# Predicted interface of a three-helix minibinder on an M48 family metallopeptidase

The target was an M48 family metallopeptidase from Lachnospiraceae, possibly one domain of the full protein.

Target sequence: MCRGGRRKPLRTVRKKEDPQRKQNRELARQRITRRVEYFAPLVGVTYNRIFIKEQKTRWGSCSSLGNLNFNWKLILLNEELLDYVVVHELAHRKQMNHSPTFWAEVERVLPDYRERRRRLKECRV

Starting binder sequence: QINLSPKLQRLLLFDYFDVLEGGGPDEGDEEFSKKLRKFAEKFKKKNPELYEKYKKEYEEFYKEEHQ

Both the structures and the changes in binding reported here were computed by a model that judges predicted interfaces; none was measured.

## Helix 1 and the end of helix 3

With L11F + D18N + V19I swapped into the binder, the mutant was predicted to be a weaker binder than the starting design, which remained the incumbent. In helix 1 of the incumbent, L11 packed against the target's S64, D18 hydrogen-bonded to its S61, and V19 lay near its K53. The mutant's complex was not predicted reliably enough to read new contacts. Losing the negative charge at position 18 may have contributed, but the three substitutions cannot be separated.

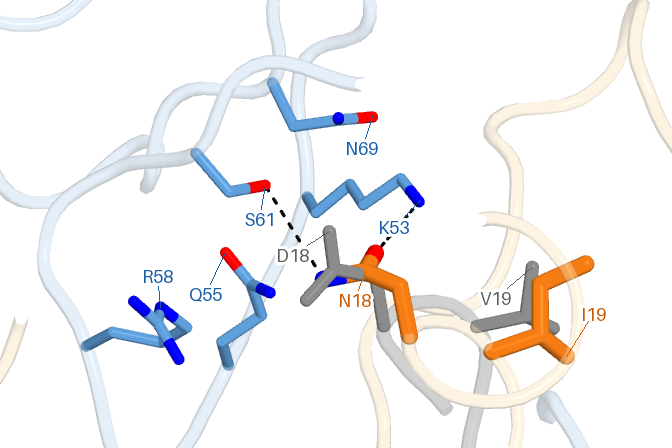
Close-up of D18N and V19I, with the old side chains in gray, the new ones in orange and target residues K53, Q55, R58, S61 and N69 in blue. Dashes in these pictures mark polar contacts in a single prediction; only those that persist from model to model count as bonds in the text.

The H66Y mutant was set against the incumbent, and its predicted binding was indistinguishable; the incumbent was kept. Near the end of helix 3, H66 had packed on the target's W59. Y66 reached further, touching R58, W59, V85 and L120 and hydrogen-bonding to E89, all on the target. These added contacts do not explain why no gain was predicted.

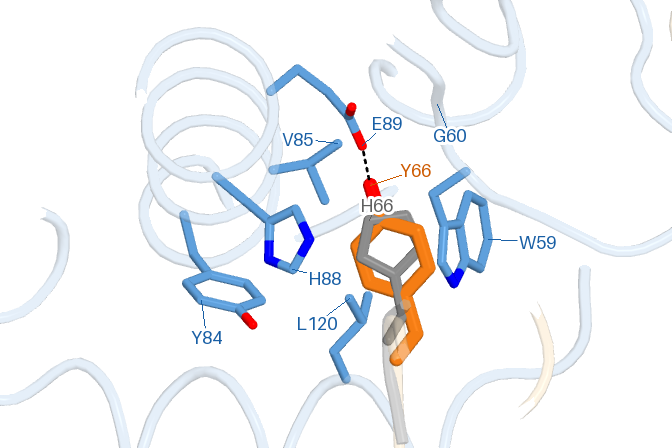
Close-up of H66Y, with target residues W59, G60, Y84, V85, H88, E89 and L120 drawn.

In the L11Y + E21K + E27Q mutant, predicted recognition of the target was poorer than in the incumbent, which stayed in place. The binder's E21 had formed a salt bridge with the target's R58, hydrogen bonds to T57 and K56, and packing contacts along Q55 to R58. E27, in the loop after helix 1, had paired with the target's R25 while sitting close to its E17, a like charge. No trustworthy placement emerged for the mutant. K21 would have set a positive charge near R58, a plausible source of repulsion, though the other two substitutions may have mattered as well.

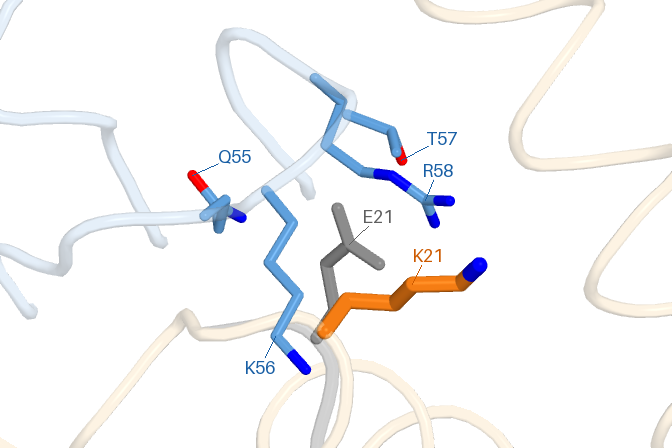
Close-up of E21K, the variant laid onto the earlier design's pose, with target residues Q55, K56, T57 and R58 drawn.

## The loop and helix 1 beside the target's strands

With D29E in place, predicted binding stayed level, and the incumbent was retained. D29, in the loop before helix 2, had packed on the target's F51. E29 kept that contact and added a salt bridge with K53. Elsewhere, the backbone of the binder's G28 gained a hydrogen bond to R49 and its E64 packed on H98, while E21 lost its backbone pairing with K56. The gains and the loss may have offset each other.

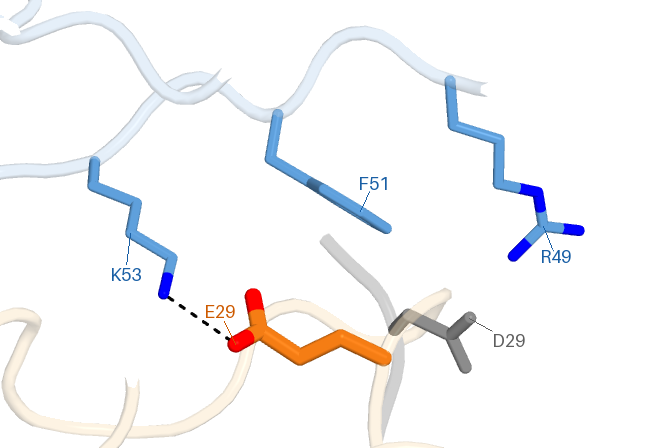
Close-up of D29E, with target residues R49, F51 and K53 drawn.

Swapping in E21L + E27Y + Q67E gave what was predicted to be a weaker binder, so the incumbent did not change. Before the substitutions, E21 bridged to the target's R58, E27 to its R25, and the backbone of Q67, at the binder's C-terminus, hydrogen-bonded to R117 and K121. The mutant's interface could not be resolved with confidence. L21 is uncharged and could not have kept the salt bridge with R58, but the result belongs to all three substitutions together.

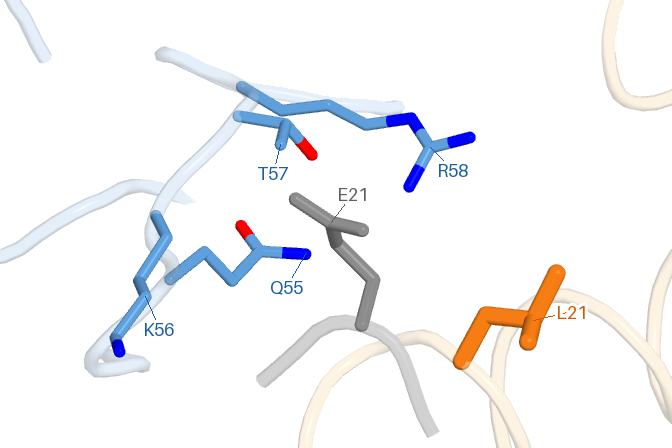
Close-up of E21L, with target residues Q55, K56, T57 and R58 drawn.

The E21N mutant was compared with the incumbent and predicted to bind about equally well; it was not carried forward. N21 lost the salt bridge and most of the packing, leaving a hydrogen bond from its backbone to the target's R58. The backbones of the neighboring glycines compensated in part: G22 bonded to Q55, and G24 to K53 and N69. Three other binder contacts disappeared: E27 with R25, D29 with F51, and the hydrogen bond from Y58 to R58. The new backbone bonds may have balanced these losses.

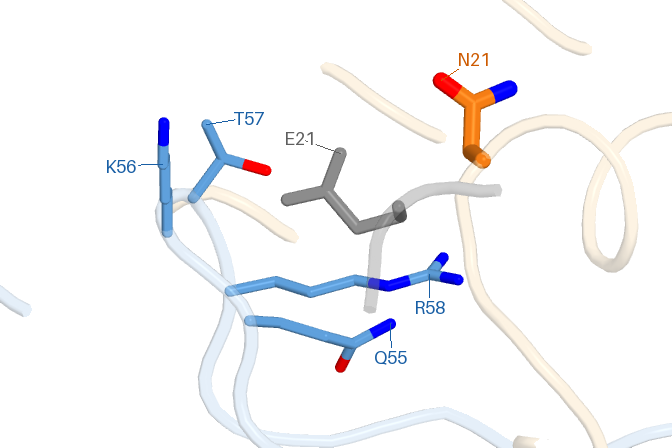
Close-up of E21N, with target residues Q55, K56, T57 and R58 drawn.

## Contacts across the three helices

In the G23R + F32M + H66K mutant, recognition of the target was predicted to be poorer than in the incumbent, which was kept. G23 had sat in the loop near the target's E54 and K56, F32 in helix 2 had packed on L65, and H66 on W59. The prediction gave no dependable view of the new side chains. Replacing two aromatic rings with flexible chains may have weakened the packing, but no single substitution can be blamed.

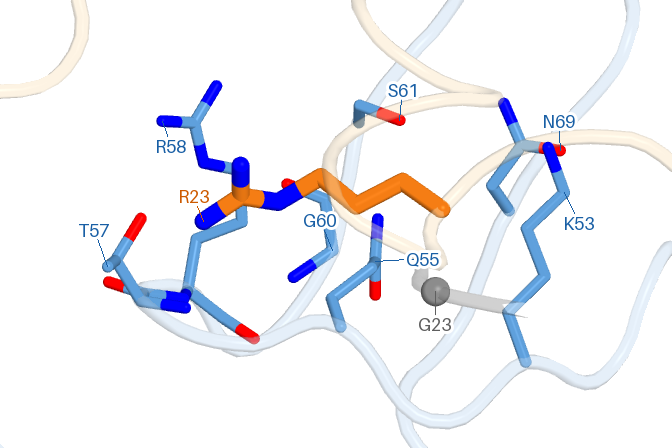
Close-up of G23R, the variant laid onto the earlier design's pose, with target residues K53, Q55, T57, R58, G60, S61 and N69 drawn.

With E21V + Y58H + Q67E in place, predicted binding fell, and the incumbent was unchanged. E21 and Y58, in helices 1 and 3, had both contacted the target's R58, the first by a salt bridge and the second by a hydrogen bond and packing. Q67 had contributed its backbone bonds to R117 and K121. The mutant's contacts could not be read reliably. V21 had no charge to offer R58, which may be part of the reason, though the three effects remain mixed.

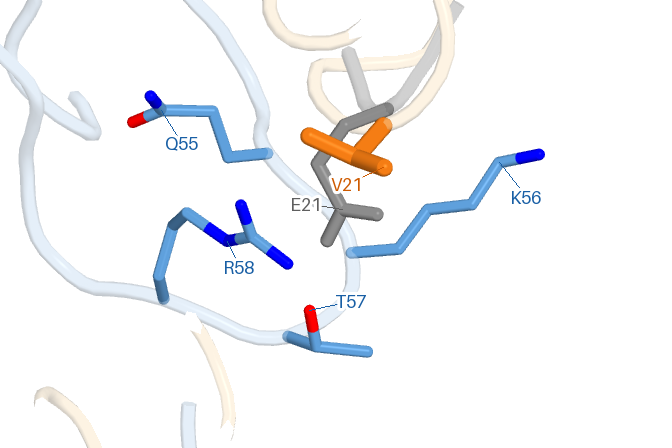
Close-up of E21V, the variant laid onto the earlier design's pose, with target residues Q55, K56, T57 and R58 drawn.

Swapping in D15N alone also produced a weaker binder by prediction, and the incumbent stood. D15, in helix 1, had packed on the target's S63. N15 is nearly the same size but uncharged, so the loss of negative charge may have mattered. The new contacts were too uncertain to test that idea.

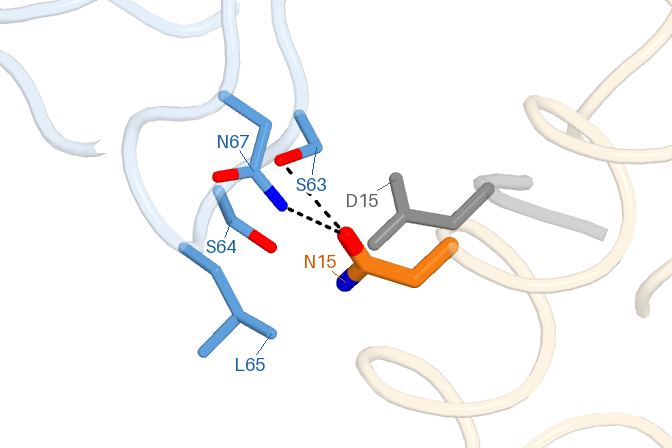
Close-up of D15N, with target residues S63, S64, L65 and N67 drawn.

The E65D mutant was predicted to be indistinguishable from the incumbent, which was retained. In helix 3, E65 had hydrogen-bonded to the target's H88 and packed on H88 and H98, but it also lay near the like charge of E89. The shorter D65 packed on H98 and W103 and formed a salt bridge with R117. The binder's H66 gained hydrogen bonds to W59, G60 and H92, whereas E21 lost contacts with K56 and T57. This exchange of contacts may account for the level result.

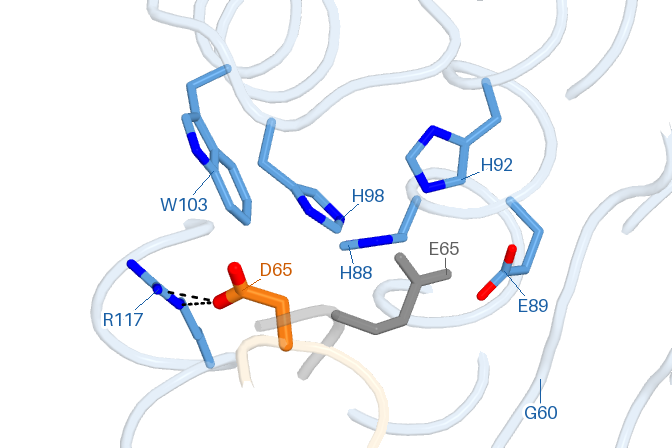
Close-up of E65D, with target residues G60, H88, E89, H92, H98, W103 and R117 drawn.

## Helix 3 over the target's R58 and active-site helix

In the L36I + Y62M + E65S mutant, recognition of the target was predicted to improve, and this mutant became the incumbent. Position 36, in helix 2, had no steady target contact before or after. M62 still packed on the target's R58 but gave up Y62's contact with S61. S65 sat only lightly against Y84, H88 and H98, and the binder's E64 now packed on H98. E21 lost contacts with Q55 and K56. Removing the acid near the target's E89 may have eased repulsion, although E65D had also ended that contact without a gain. The improvement cannot be assigned to one substitution.

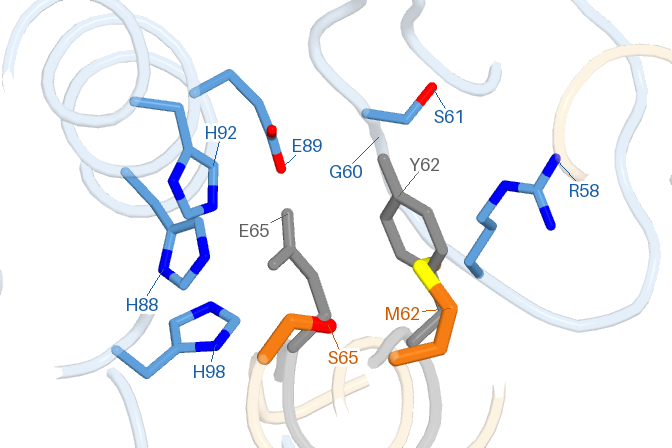
Close-up of E65S and Y62M, with target residues R58, G60, S61, H88, E89, H92 and H98 drawn.

With D29G + M62Y + S65E in place, predicted binding fell, leaving the incumbent as it was. Two of these substitutions restored the starting residues in helix 3, and the third removed the side chain that had packed on the target's F51. The mutant's pose was too uncertain to interpret. G29 had no side chain with which to cover F51, a possible cost, but the restored Y62 and E65 may have contributed too.

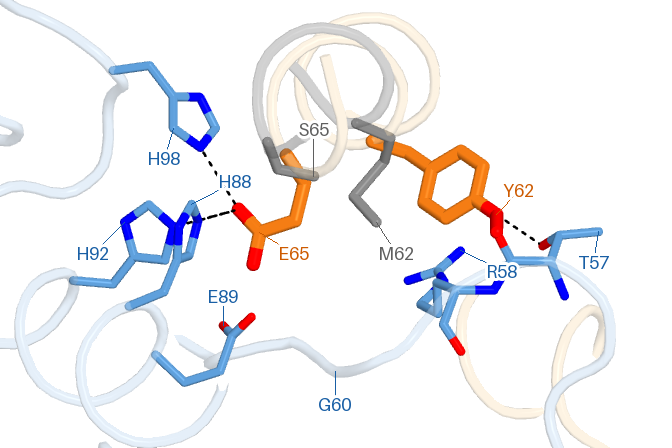
Close-up of S65E and M62Y, with target residues T57, R58, G60, H88, E89, H92 and H98 drawn.

Swapping in Y58F made a far weaker binder by prediction, and the incumbent was kept. Y58 had hydrogen-bonded to the target's R58. Phenylalanine keeps the ring but lacks the hydroxyl, so losing that bond is a likely contributor. It may not be the whole explanation, because the E21N mutant had lost the same bond and stayed level. No reliable new contacts were available.

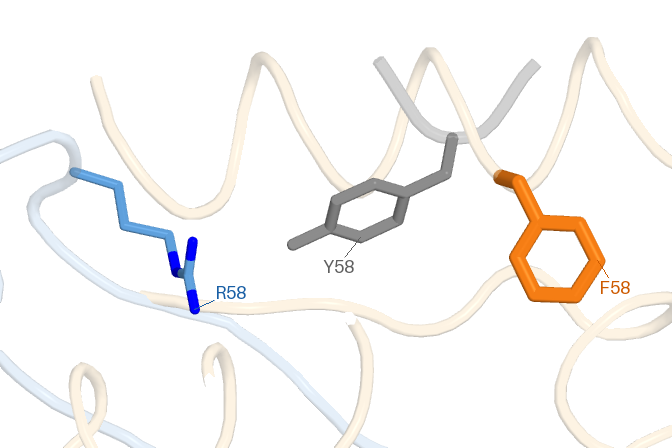
Close-up of Y58F, the variant laid onto the earlier design's pose, with target residue R58 drawn.

The H66Y mutant, now built on the newer incumbent, was predicted to be superior and replaced it. H66 had packed on the target's Y84. Y66 instead packed on W59, G60, V85, H88 and L120 and hydrogen-bonded to E89, while the binder's E21 gained packing on T57. The larger aromatic side chain probably suited this mixed surface. Since the same substitution had been level in the starting design, its benefit appeared to depend on the surrounding residues.

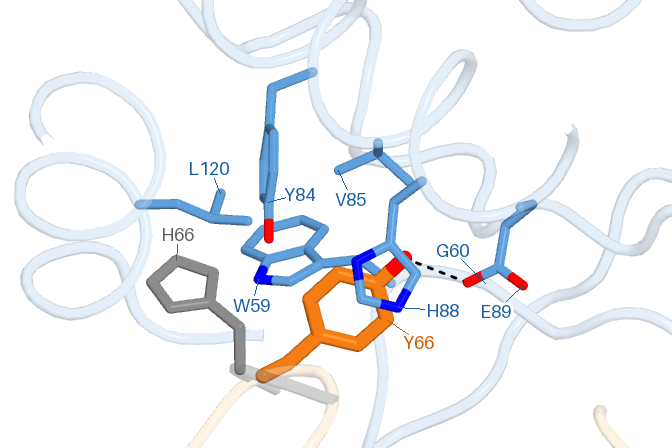
Close-up of H66Y, with target residues W59, G60, Y84, V85, H88, E89 and L120 drawn.

## Loop positions and their helical neighbors

In the G24E mutant, recognition of the target was predicted to be poorer, and the incumbent remained. G24, in the loop after helix 1, had made no steady contact. E24 formed a salt bridge with the target's R25 but came close to the like charge of its E17. Repulsion there may have outweighed the new attraction.

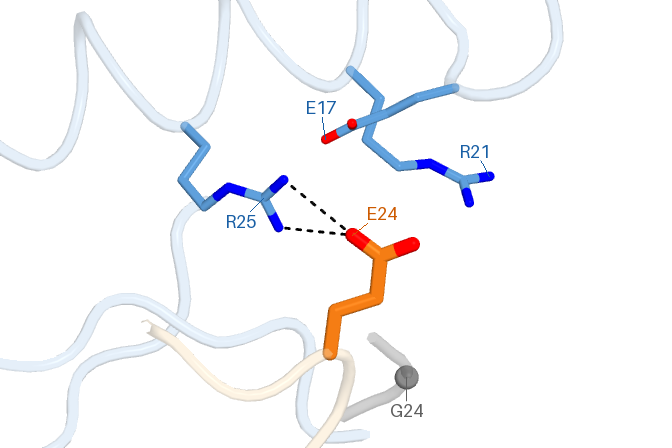
Close-up of G24E, with target residues E17, R21 and R25 drawn.

With L12G + E27R + Y66K in place, predicted binding fell sharply, and the incumbent was not replaced. L12 had lain lightly against the target's S64, and E27 had no steady contact in this incumbent. Y66 had held the broad patch from W59 to L120 and the hydrogen bond to E89. The mutant's interface was not resolved. K66 could not reproduce the aromatic packing, a probable cost, but the substitutions were not tested apart.

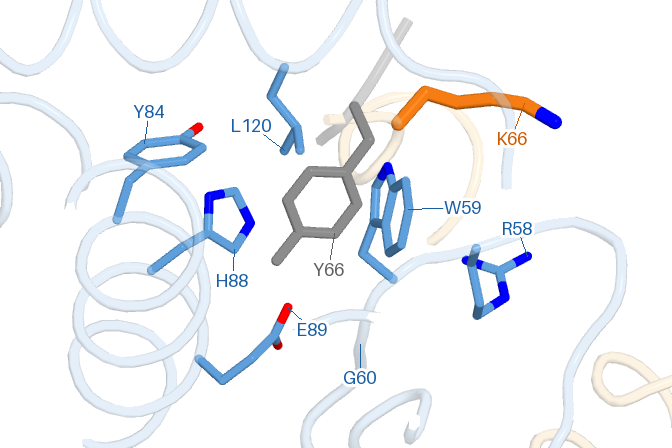
Close-up of Y66K, with target residues R58, W59, G60, Y84, H88, E89 and L120 drawn.

Swapping in L11E + G23N + D29N was predicted to give a far weaker binder, so the incumbent persisted. L11 had packed on the target's M96, G23 had sat near E54 and Q55, and D29 had packed on F51. No dependable contacts could be assigned afterwards. E11 would have placed a charge against the nonpolar M96, an unfavorable match, though its share of the loss is unknown.

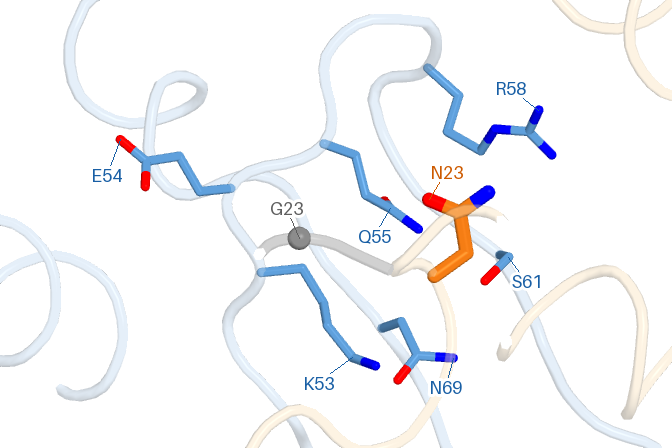
Close-up of G23N, the variant laid onto the earlier design's pose, with target residues K53, E54, Q55, R58, S61 and N69 drawn.

## Helix 3 and the outer part of helix 2

The E64K mutant was set against the incumbent and predicted to be far inferior; it was not adopted. E64, in helix 3, had hydrogen-bonded to and packed on the target's H98, while its backbone bonded to R117. K64 retained only the backbone bond, and E21 lost its packing on T57. The reversed charge may have suited neither H98 nor the nearby positive R117.

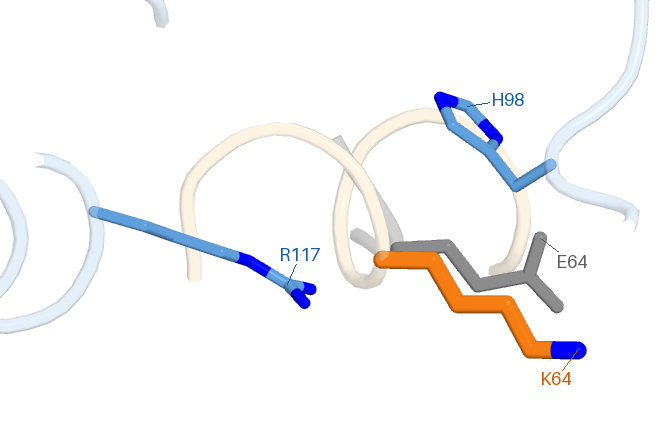
Close-up of E64K, with target residues H98 and R117 drawn.

In the S33D mutant, recognition of the target was predicted to improve over the incumbent, and the substitution was carried forward. Position 33, in helix 2, had no steady target contact with either residue, and E21 lost its packing on T57. The contacts therefore do not explain the gain.

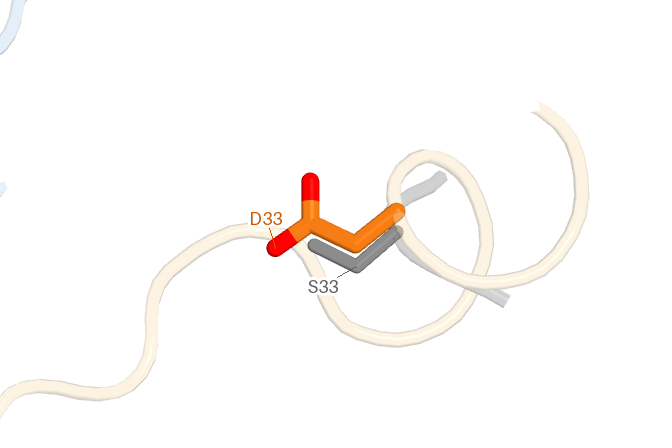
Close-up of S33D, with no target residue close enough to be drawn.

## The final design

The S33D mutant was the best design overall. It differed from the start by S33D, L36I, Y62M, E65S and H66Y, and was predicted to bind far better. Its modelled interface was confident: the binder's D18 and E21 formed salt bridges with the target's R58, Y58 hydrogen-bonded to the same residue, and F61 packed on H92, M96, N97 and H98.

Final binder sequence: QINLSPKLQRLLLFDYFDVLEGGGPDEGDEEFDKKIRKFAEKFKKKNPELYEKYKKEYEEFMKESYQ

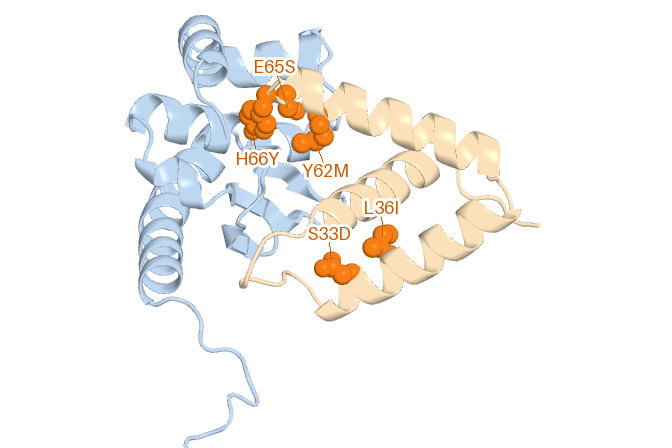
The whole final complex, with the target in pale blue, the binder in pale orange and the side chains that differ from the start as orange spheres.

## What this target wants from a binder

The predictions favored a binder that surrounds the target's R58 with acids and a tyrosine. Y58 was the clearest requirement, since removing its hydroxyl alone was costly. Glutamate at 21 suited R58, but asparagine was tolerated; lysine, leucine and valine there appeared only in losing groups. Aspartate at 15 was favored over asparagine, and D18 was best kept, with less certainty because D18N was tested only in company.

Toward the target's helices, the predictions favored tyrosine at 66, where an aromatic ring with a polar group met W59, V85, H88, E89 and L120. The benefit depended on context, and lysine there appeared only in losing groups. Position 64 needed its glutamate beside H98 and R117. At 65, serine belonged to an improving group and aspartate was level, so a small residue looked acceptable rather than proven best. Methionine at 62 carried the same uncertainty.

A nonpolar residue at 11 suited M96, although the larger aromatics tried there also sat in losing groups. Position 29 favored an acid near F51 and K53: glutamate matched aspartate, while glycine and asparagine fell only in combination. The predictions advised against an acid at 24, near the target's E17, and against lysine at 64. Finally, D33 showed that a position without direct contact could still matter, for reasons the modelled interface left open.